Designing a minibinder against an Anaerolineae HPt domain

The chemical problem at this site was to cover a largely helical surface where methionines and aromatic rings lie beside acidic side chains, burying the greasy parts without stranding the charges. The target was an HPt domain-containing protein from unclassified Anaerolineae, possibly just one domain of it.

Target sequence: MNHIDPNALDPYREMMGDEADAFVADILNTYLSNSNQLVNSIETCFASGDIATFTRAAHTLKGNSAMFGAQTLTGLALQLEQAGKTNHLENLQPIIAQLKVEYEIVRQELTELRRTLPG

The 94-residue starting binder: GLDDIREIFREFQRALKRLARAARDDDGDEIEIRLAKAEFKRIAKKALKRLREDEDDDDSPLEKLIRRRARKQLMRALEELARDDGDDRRRRRR

The two are predicted to dock like this:
Amino acid sequence: MNHIDPNALDPYREMMGDEADAFVADILNTYLSNSNQLVNSIETCFASGDIATFTRAAHTLKGNSAMFGAQTLTGLALQLEQAGKTNHLENLQPIIAQLKVEYEIVRQELTELRRTLPG
Amino acid sequence: GLDDIREIFREFQRALKRLARAARDDDGDEIEIRLAKAEFKRIAKKALKRLREDEDDDDSPLEKLIRRRARKQLMRALEELARDDGDDRRRRRR
């Protein structure tokens, strides 16, 4: 039961030809280097009442995670984004906690996928 | 965002597959290959235009990476097709 789809990037690989492995590695490195900040922003901006930044971080995490077929993480990020957009902010802490747990699983699976590639 | 970029890649991939299929068909018509090349050019140029128009300074690092690499690859594909058109005009007889 994978929390990502390891084949989600196949269209990009096909487009890139002999550079496919390097491109996927760059995508993975970029996601892994920046996604912790998005998760931290979701948590800290919610706590501080910066709902605009919270909502944007959720939106970005949703889009980036969907790229890998991470459906559970994407769905949690969507709920948080919608909550911010509609200002329905009640009882979001359990959803944020779930998102942090799911993000760690996705991060570990993407880290393992990254190890199968050169560089 | 990334949904738009994914749509661009899917359209490009479909056009590439149609062109590859047309070129491999033993009964392939020179007109069919020419139409597939024209459609591929149209989609690639549309994709390049969309990638430039949709670019935003607030794009995430991942979005910026993918736009840059997609634009580079689309430009290479158009250049390769332009060279291939010259060669195909000389060799396209059955």

All structures and changes in binding were computed, not measured. The binder met the target mainly through its first and third helices. Each trial modified the working design, meaning the best so far, and was compared with it. Residues belong to the binder unless labelled as the target's.

Trial 1 made p.Phe9Gln and p.Lys17Asn in the first helix. Phe9 had rested against target Tyr12 and Met15, while Lys17 grazed target Glu14. The predicted effect on binding was very unfavorable, and the pair was dropped. No reliable complex emerged, perhaps because a polar amide suited that greasy patch poorly.

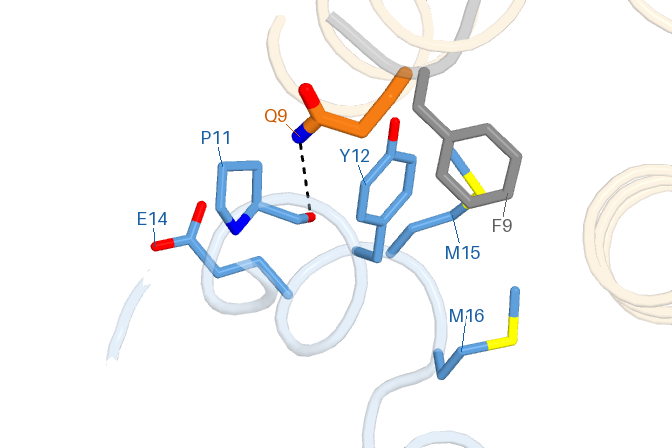
The p.Phe9Gln substitution near target Tyr12 and Met15, with the old side chain gray, the new one orange and target residues blue. Here and below, any dashes link polar atoms that lie close in one sampled model; the text follows the consensus of the predictions, so the two can differ.

Trial 2 combined p.Lys17Arg, beside target Glu14, with p.Pro61Ala, where the third-helix proline had leaned on target Asn34. In predicted binding, the variant was superior and became the working design. Arg17 formed a salt bridge with target Glu14, whereas Ala61 only brushed target Thr30 and Asn34. Arginine's longer reach may have helped, although the substitutions were not separated.

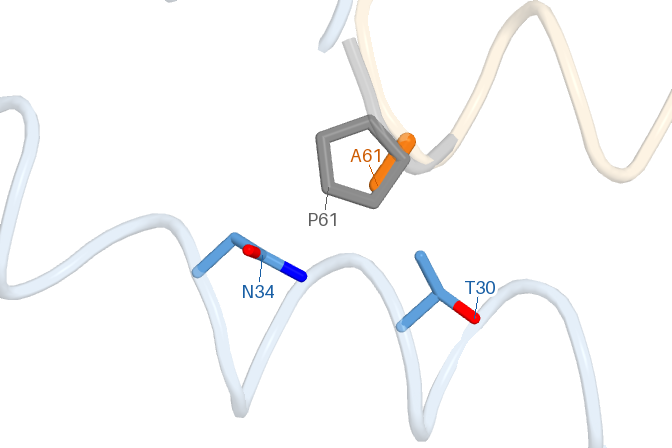
The p.Pro61Ala substitution beside target Thr30 and Asn34.

Trial 3 introduced p.Phe9Arg, at the contact with target Tyr12 and Met15, and p.Arg69Lys. In the third helix, Arg69 had lain against target Met16 and Phe23 and paired with target Asp26. Think of these as a large predicted downgrade, which was discarded. The binder could not be placed confidently. Lysine preserved the charge, so putting arginine on a hydrophobic patch seemed the likelier cause.

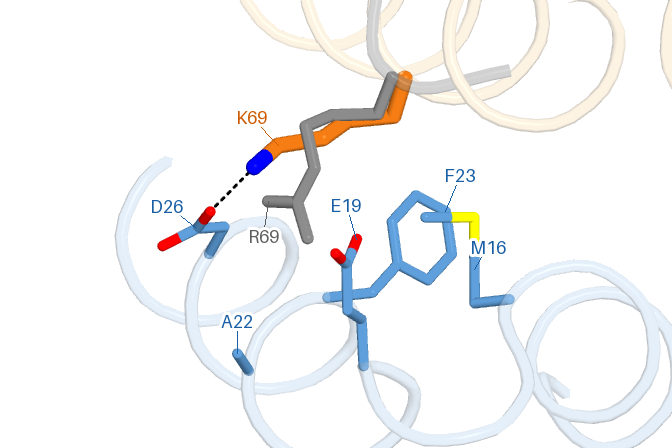
The p.Arg69Lys substitution near target Met16, Phe23 and Asp26.

Trial 4 made p.Leu2Met and p.Leu62Tyr. Leu2, near the binder's amino terminus, had touched target Asn64, and Leu62 had nestled among target Ile27, Thr30, Asn64 and Met67. The modelled effect on binding was strongly unfavorable, so both leucines stayed. There was no dependable pose to inspect, but tyrosine may have been too bulky for the space around Leu62.

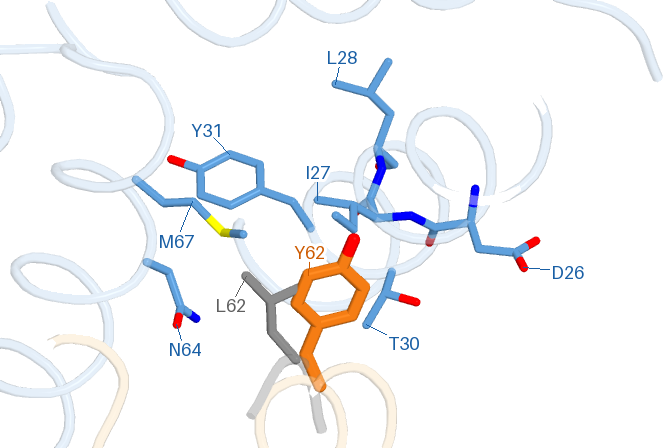
The p.Leu62Tyr variant laid onto the earlier design's pose, near target Ile27, Thr30, Asn64 and Met67.

Trial 5 paired p.Leu2Arg with p.Arg17Tyr, altering the contact with target Asn64 and the salt bridge to target Glu14. The binder was predicted to be far inferior and was set aside. Arg2 hydrogen-bonded to target Asn64 and the backbone of target Gly63, and touched target Met67, but Tyr17 found no stable partner. The new bonds may not have repaid the lost ion pair and the cost of stripping water from Arg2.

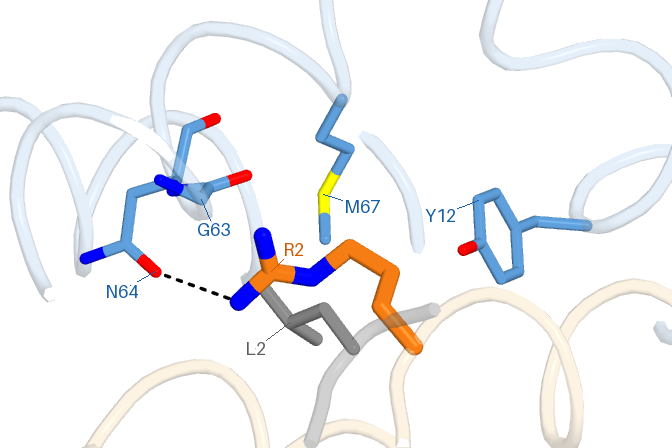
The p.Leu2Arg substitution near target Gly63, Asn64 and Met67.

Trial 6 made p.Leu2Phe and p.Phe9Val, replacing residues that touched target Asn64 and target Tyr12 and Met15, respectively. This counted as a predicted upgrade to binding, and both were carried forward. Phe2 covered target Gly63 and Asn64, Val9 kept the old partners while adding target Pro11, and Ile5 now reached target Tyr12. Glycine leaves room for a ring, and the smaller, still hydrophobic valine may have let the helix settle closer.

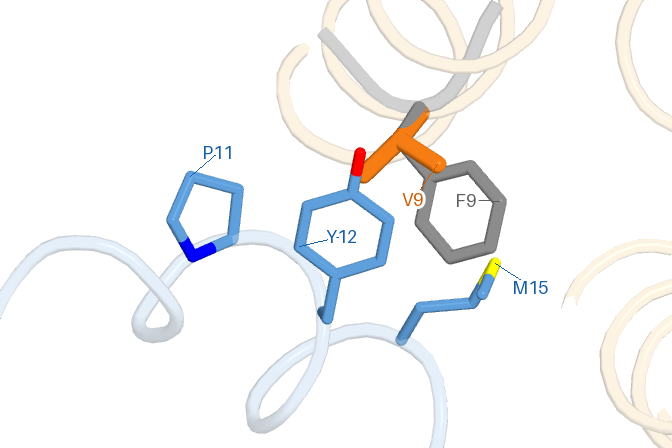
The p.Phe9Val substitution among target Pro11, Tyr12 and Met15.

Trial 7 introduced p.Arg69Gln and p.Gln73Ser along the third helix. Arg69 had contacted target Phe23 and Asp26, while Gln73 touched target Met16 and hydrogen-bonded to the backbone of target Met15. For binding, the pair was computed to be very unfavorable and was rejected. Ser73 retained both interactions, and Gln69 lay against target Met16 and Phe23 without the salt bridge. Arg17 also lost its packing on target Glu14. These differences did not clearly explain so large a loss.

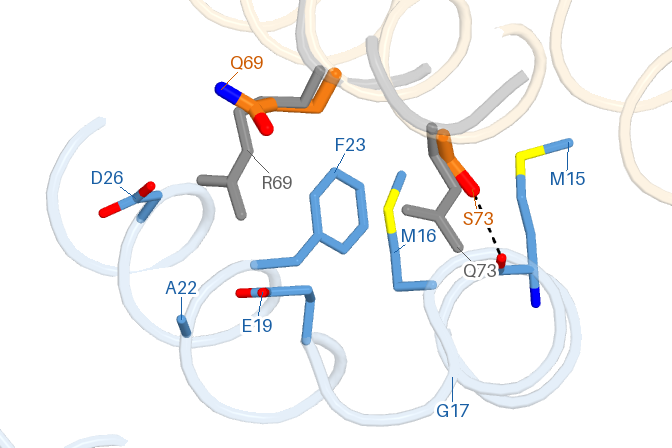
The p.Arg69Gln and p.Gln73Ser substitutions near target Met15, Met16, Phe23 and Asp26.

Trial 8 combined p.Gln13Arg with the reversion p.Ala61Pro. Gln13, in the first helix, had touched target Pro11 and hydrogen-bonded to target Glu14, while Ala61 skimmed target Thr30 and Asn34. Predicted binding was about on par with the working design, which stood. Arg13 made a salt bridge to target Glu14 and Pro61 regained target Asn34, but Ala70 left target Met15. With Arg17 already serving that glutamate, another cation perhaps offered little.

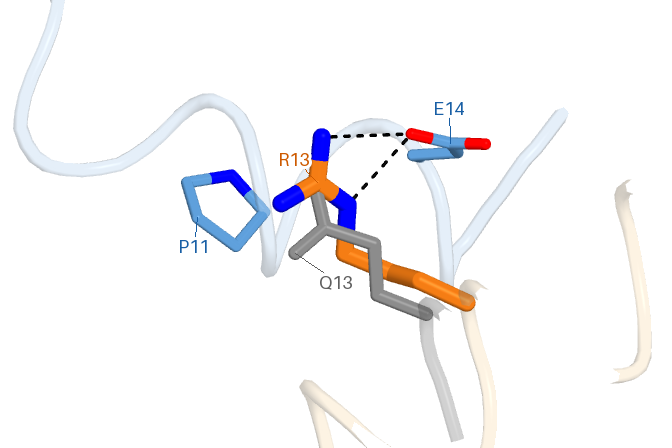
The p.Gln13Arg substitution beside target Pro11 and Glu14.

Trial 9 made p.Ser60His and p.Leu65Tyr. Ser60, in the loop before the third helix, had hydrogen-bonded to target Asn64, and Leu65 had lain across target Asp26 and Ile27. The result was a severe downgrade in modelled binding, and neither was kept. His60 lost the bond and merely grazed target Thr60. Tyr65 added contact with target Phe23 and a hydrogen bond to target Asp26, while Arg10 reached target Pro11 and Arg69 paired with target Glu19. Losing the serine's bond or accommodating larger rings may have outweighed these additions.

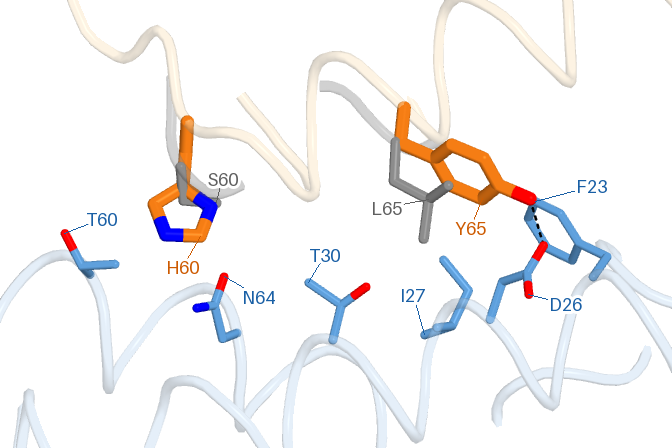
The p.Leu65Tyr and p.Ser60His substitutions near target Asp26, Ile27, Thr60 and Asn64.

Trial 10 paired p.Leu65Glu, over target Asp26 and Ile27, with p.Arg76Ile, where the third-helix arginine had brushed target Asp18 and Glu19. The predicted effect on binding was heavily unfavorable, and the pair was dropped. Glu65 still touched target Ile27 but brought its charge close to target Asp26, suggesting repulsion. Ile76 made no lasting contact, and Gln73 lost its bond to the target Met15 backbone.

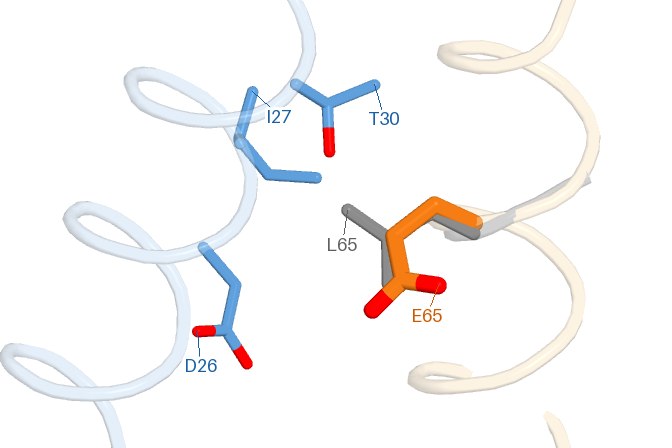
The p.Leu65Glu substitution near target Asp26, Ile27 and Thr30.

Trial 11 made p.Arg17Tyr and p.Ile66Phe. Arg17 had paired with target Glu14, and Ile66 had sat centrally against target Tyr12, Phe23, Ile27 and Met67. The variant was expected to be an inferior binder and was not adopted. Tyr17 again lacked a partner, and Phe66 kept only the target's two aromatics. Ile5, Val9 and Leu16 also lost contacts, as though the larger ring had nudged the first helix away, although the missing salt bridge could have contributed.

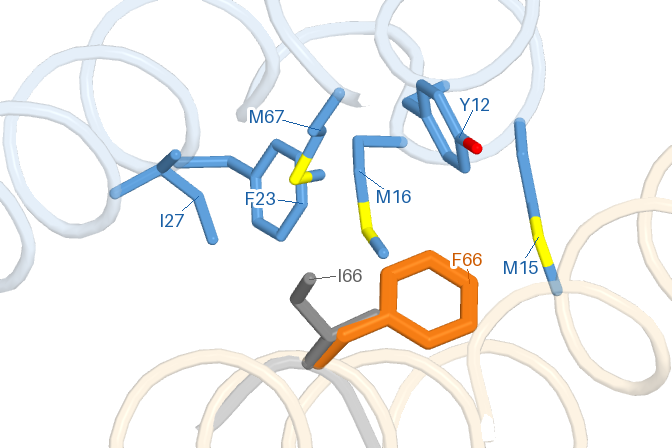
The p.Ile66Phe substitution among target Tyr12, Phe23, Ile27 and Met67.

Trial 12 introduced p.Arg17Lys and p.Leu65Asp, at the contacts with target Glu14 and with target Asp26 and Ile27. This amounted to a major predicted downgrade, leaving the working design unchanged. No trustworthy pose was found. Since the starting design had accommodated Lys17, suspicion fell on placing another carboxylate beside target Asp26.

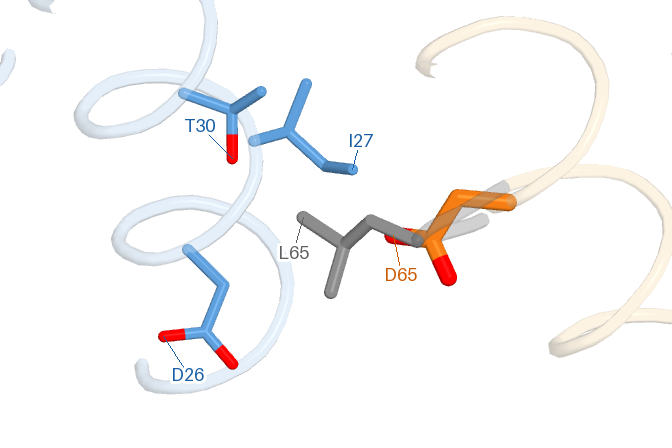
The p.Leu65Asp substitution near target Asp26, Ile27 and Thr30.

Trial 13 made p.Leu16Gln in the first helix and p.Ala70Leu in the third. Leu16 had touched target Glu14, and Ala70 target Met15. The computed effect on binding was favorable, and both entered the working design. Leu70 lay against target Met15, Gln16 only skimmed target Glu14 and Met15, and Val9 lost its contact with that methionine. Leucine plausibly covered the methionine more fully, while glutamine may have suited the acidic edge.

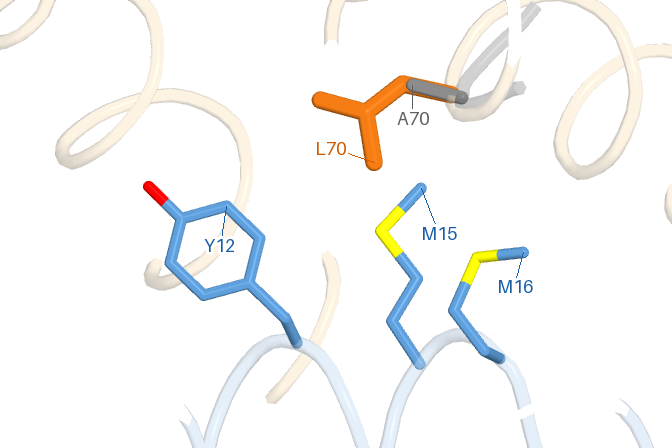
The p.Ala70Leu substitution near target Tyr12, Met15 and Met16.

Trial 14 combined p.Gln13Asp and p.Gln73Glu. Gln13 had contacted target Pro11 and Glu14, while Gln73 lay against target Met15 and Met16 and hydrogen-bonded to both backbones. Modelled binding was inferior, so the glutamines stayed. Asp13 sat near the like charge of target Glu14. Glu73, unable to donate hydrogen bonds as the amide could, kept only its packing on target Met16. The salt bridges from Arg17 to target Glu14 and Arg76 to target Asp18 also vanished, consistent with added acids disturbing both.

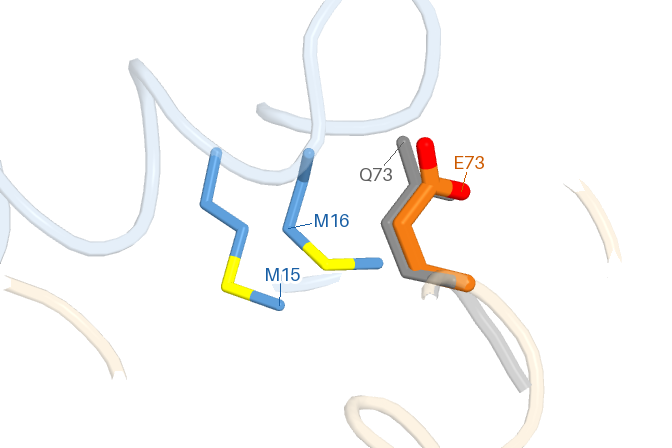
The p.Gln73Glu substitution beside target Met15 and Met16.

Trial 15 made p.Ile5Asn, where the first helix rested on target Tyr12, and p.Gln73Met, at the backbone bonds to target Met15 and Met16. Think of this as a predicted downgrade, which was not kept. Asn5 scarcely reached the tyrosine, although Leu70 now did. Met73 touched both methionines without hydrogen bonding, Ile66 left target Phe23, and Arg76 lost target Asp18. Each position had apparently given up useful chemistry, hydrophobic at one and polar at the other.

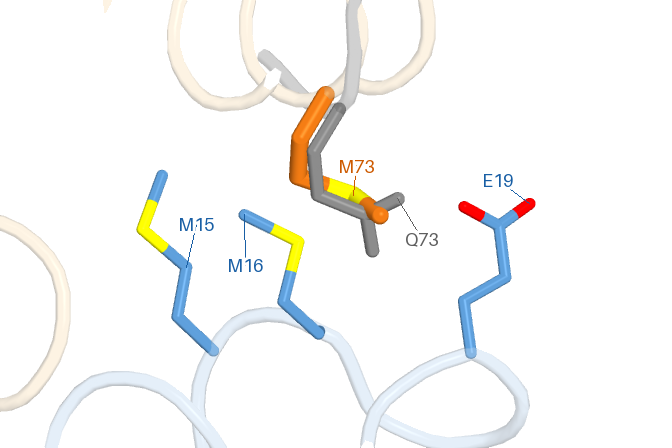
The p.Gln73Met substitution near target Met15, Met16 and Glu19.

Trial 16 paired p.Ile66Thr with p.Arg69Leu. Ile66 had contacted target Phe23, Ile27 and Met67, and Arg69 target Phe23 and Asp26. Essentially no effect on binding was predicted, and the working design stood. Thr66 made only glancing contacts, while Leu69 kept target Phe23 without the salt bridge. Phe2 and Gln73 lost some packing, but Val9, Leu65 and Leu70 gained target Met15, Thr30 and Tyr12, respectively. Such repacking may have compensated, and the salt bridge appeared dispensable here.

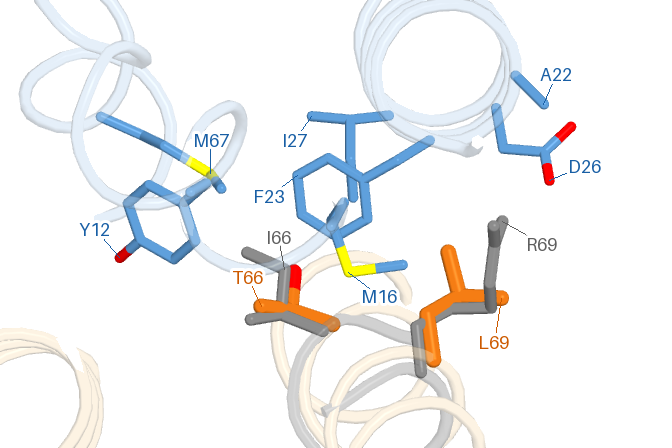
The p.Arg69Leu and p.Ile66Thr substitutions near target Phe23, Asp26, Ile27 and Met67.

The best design came from trial 13 and carried p.Leu2Phe, p.Phe9Val, p.Leu16Gln, p.Lys17Arg, p.Pro61Ala and p.Ala70Leu. Its interface was confidently modelled, and it was predicted to bind far better than the starting binder.

Its sequence: GFDDIREIVREFQRAQRRLARAARDDDGDEIEIRLAKAEFKRIAKKALKRLREDEDDDDSALEKLIRRRLRKQLMRALEELARDDGDDRRRRRR

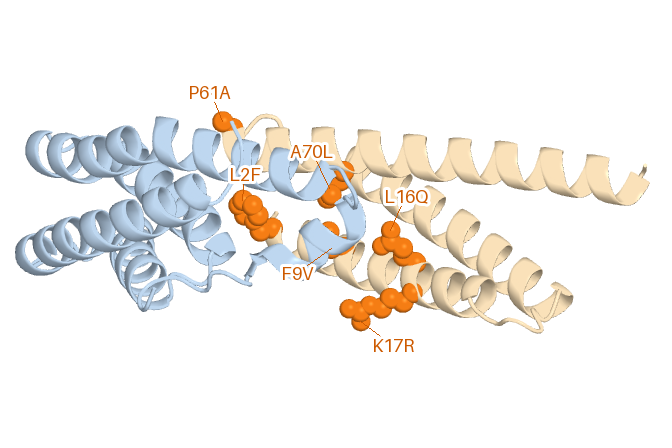
The final complex, with the target pale blue, the binder pale orange and side chains that differ from the start as orange spheres.

Because substitutions came in pairs, the preferences at single positions remained inferences. The predictions favored a hydrophobic center: Ile5 and Val9 on target Tyr12, Phe12, Leu70 and Leu74 on target Met15, and the aliphatic Leu62, Leu65 and Ile66 around target Ile27, with Phe2 over target Gly63. Around it they favored Gln13 and Arg17 at target Glu14, Ser60 bonding to target Asn64, Gln73 bonding to the backbone of target Met15 and Met16, and Arg76 near target Asp18. Position 69 accepted arginine or, alongside Thr66, leucine against target Phe23. They disfavored designs with polar residues at 5 or 9, aromatic rings at 62, 65 or 66, tyrosine at 17, or acids at 13, 65 or 73, close to the target's own carboxylates and backbone carbonyls.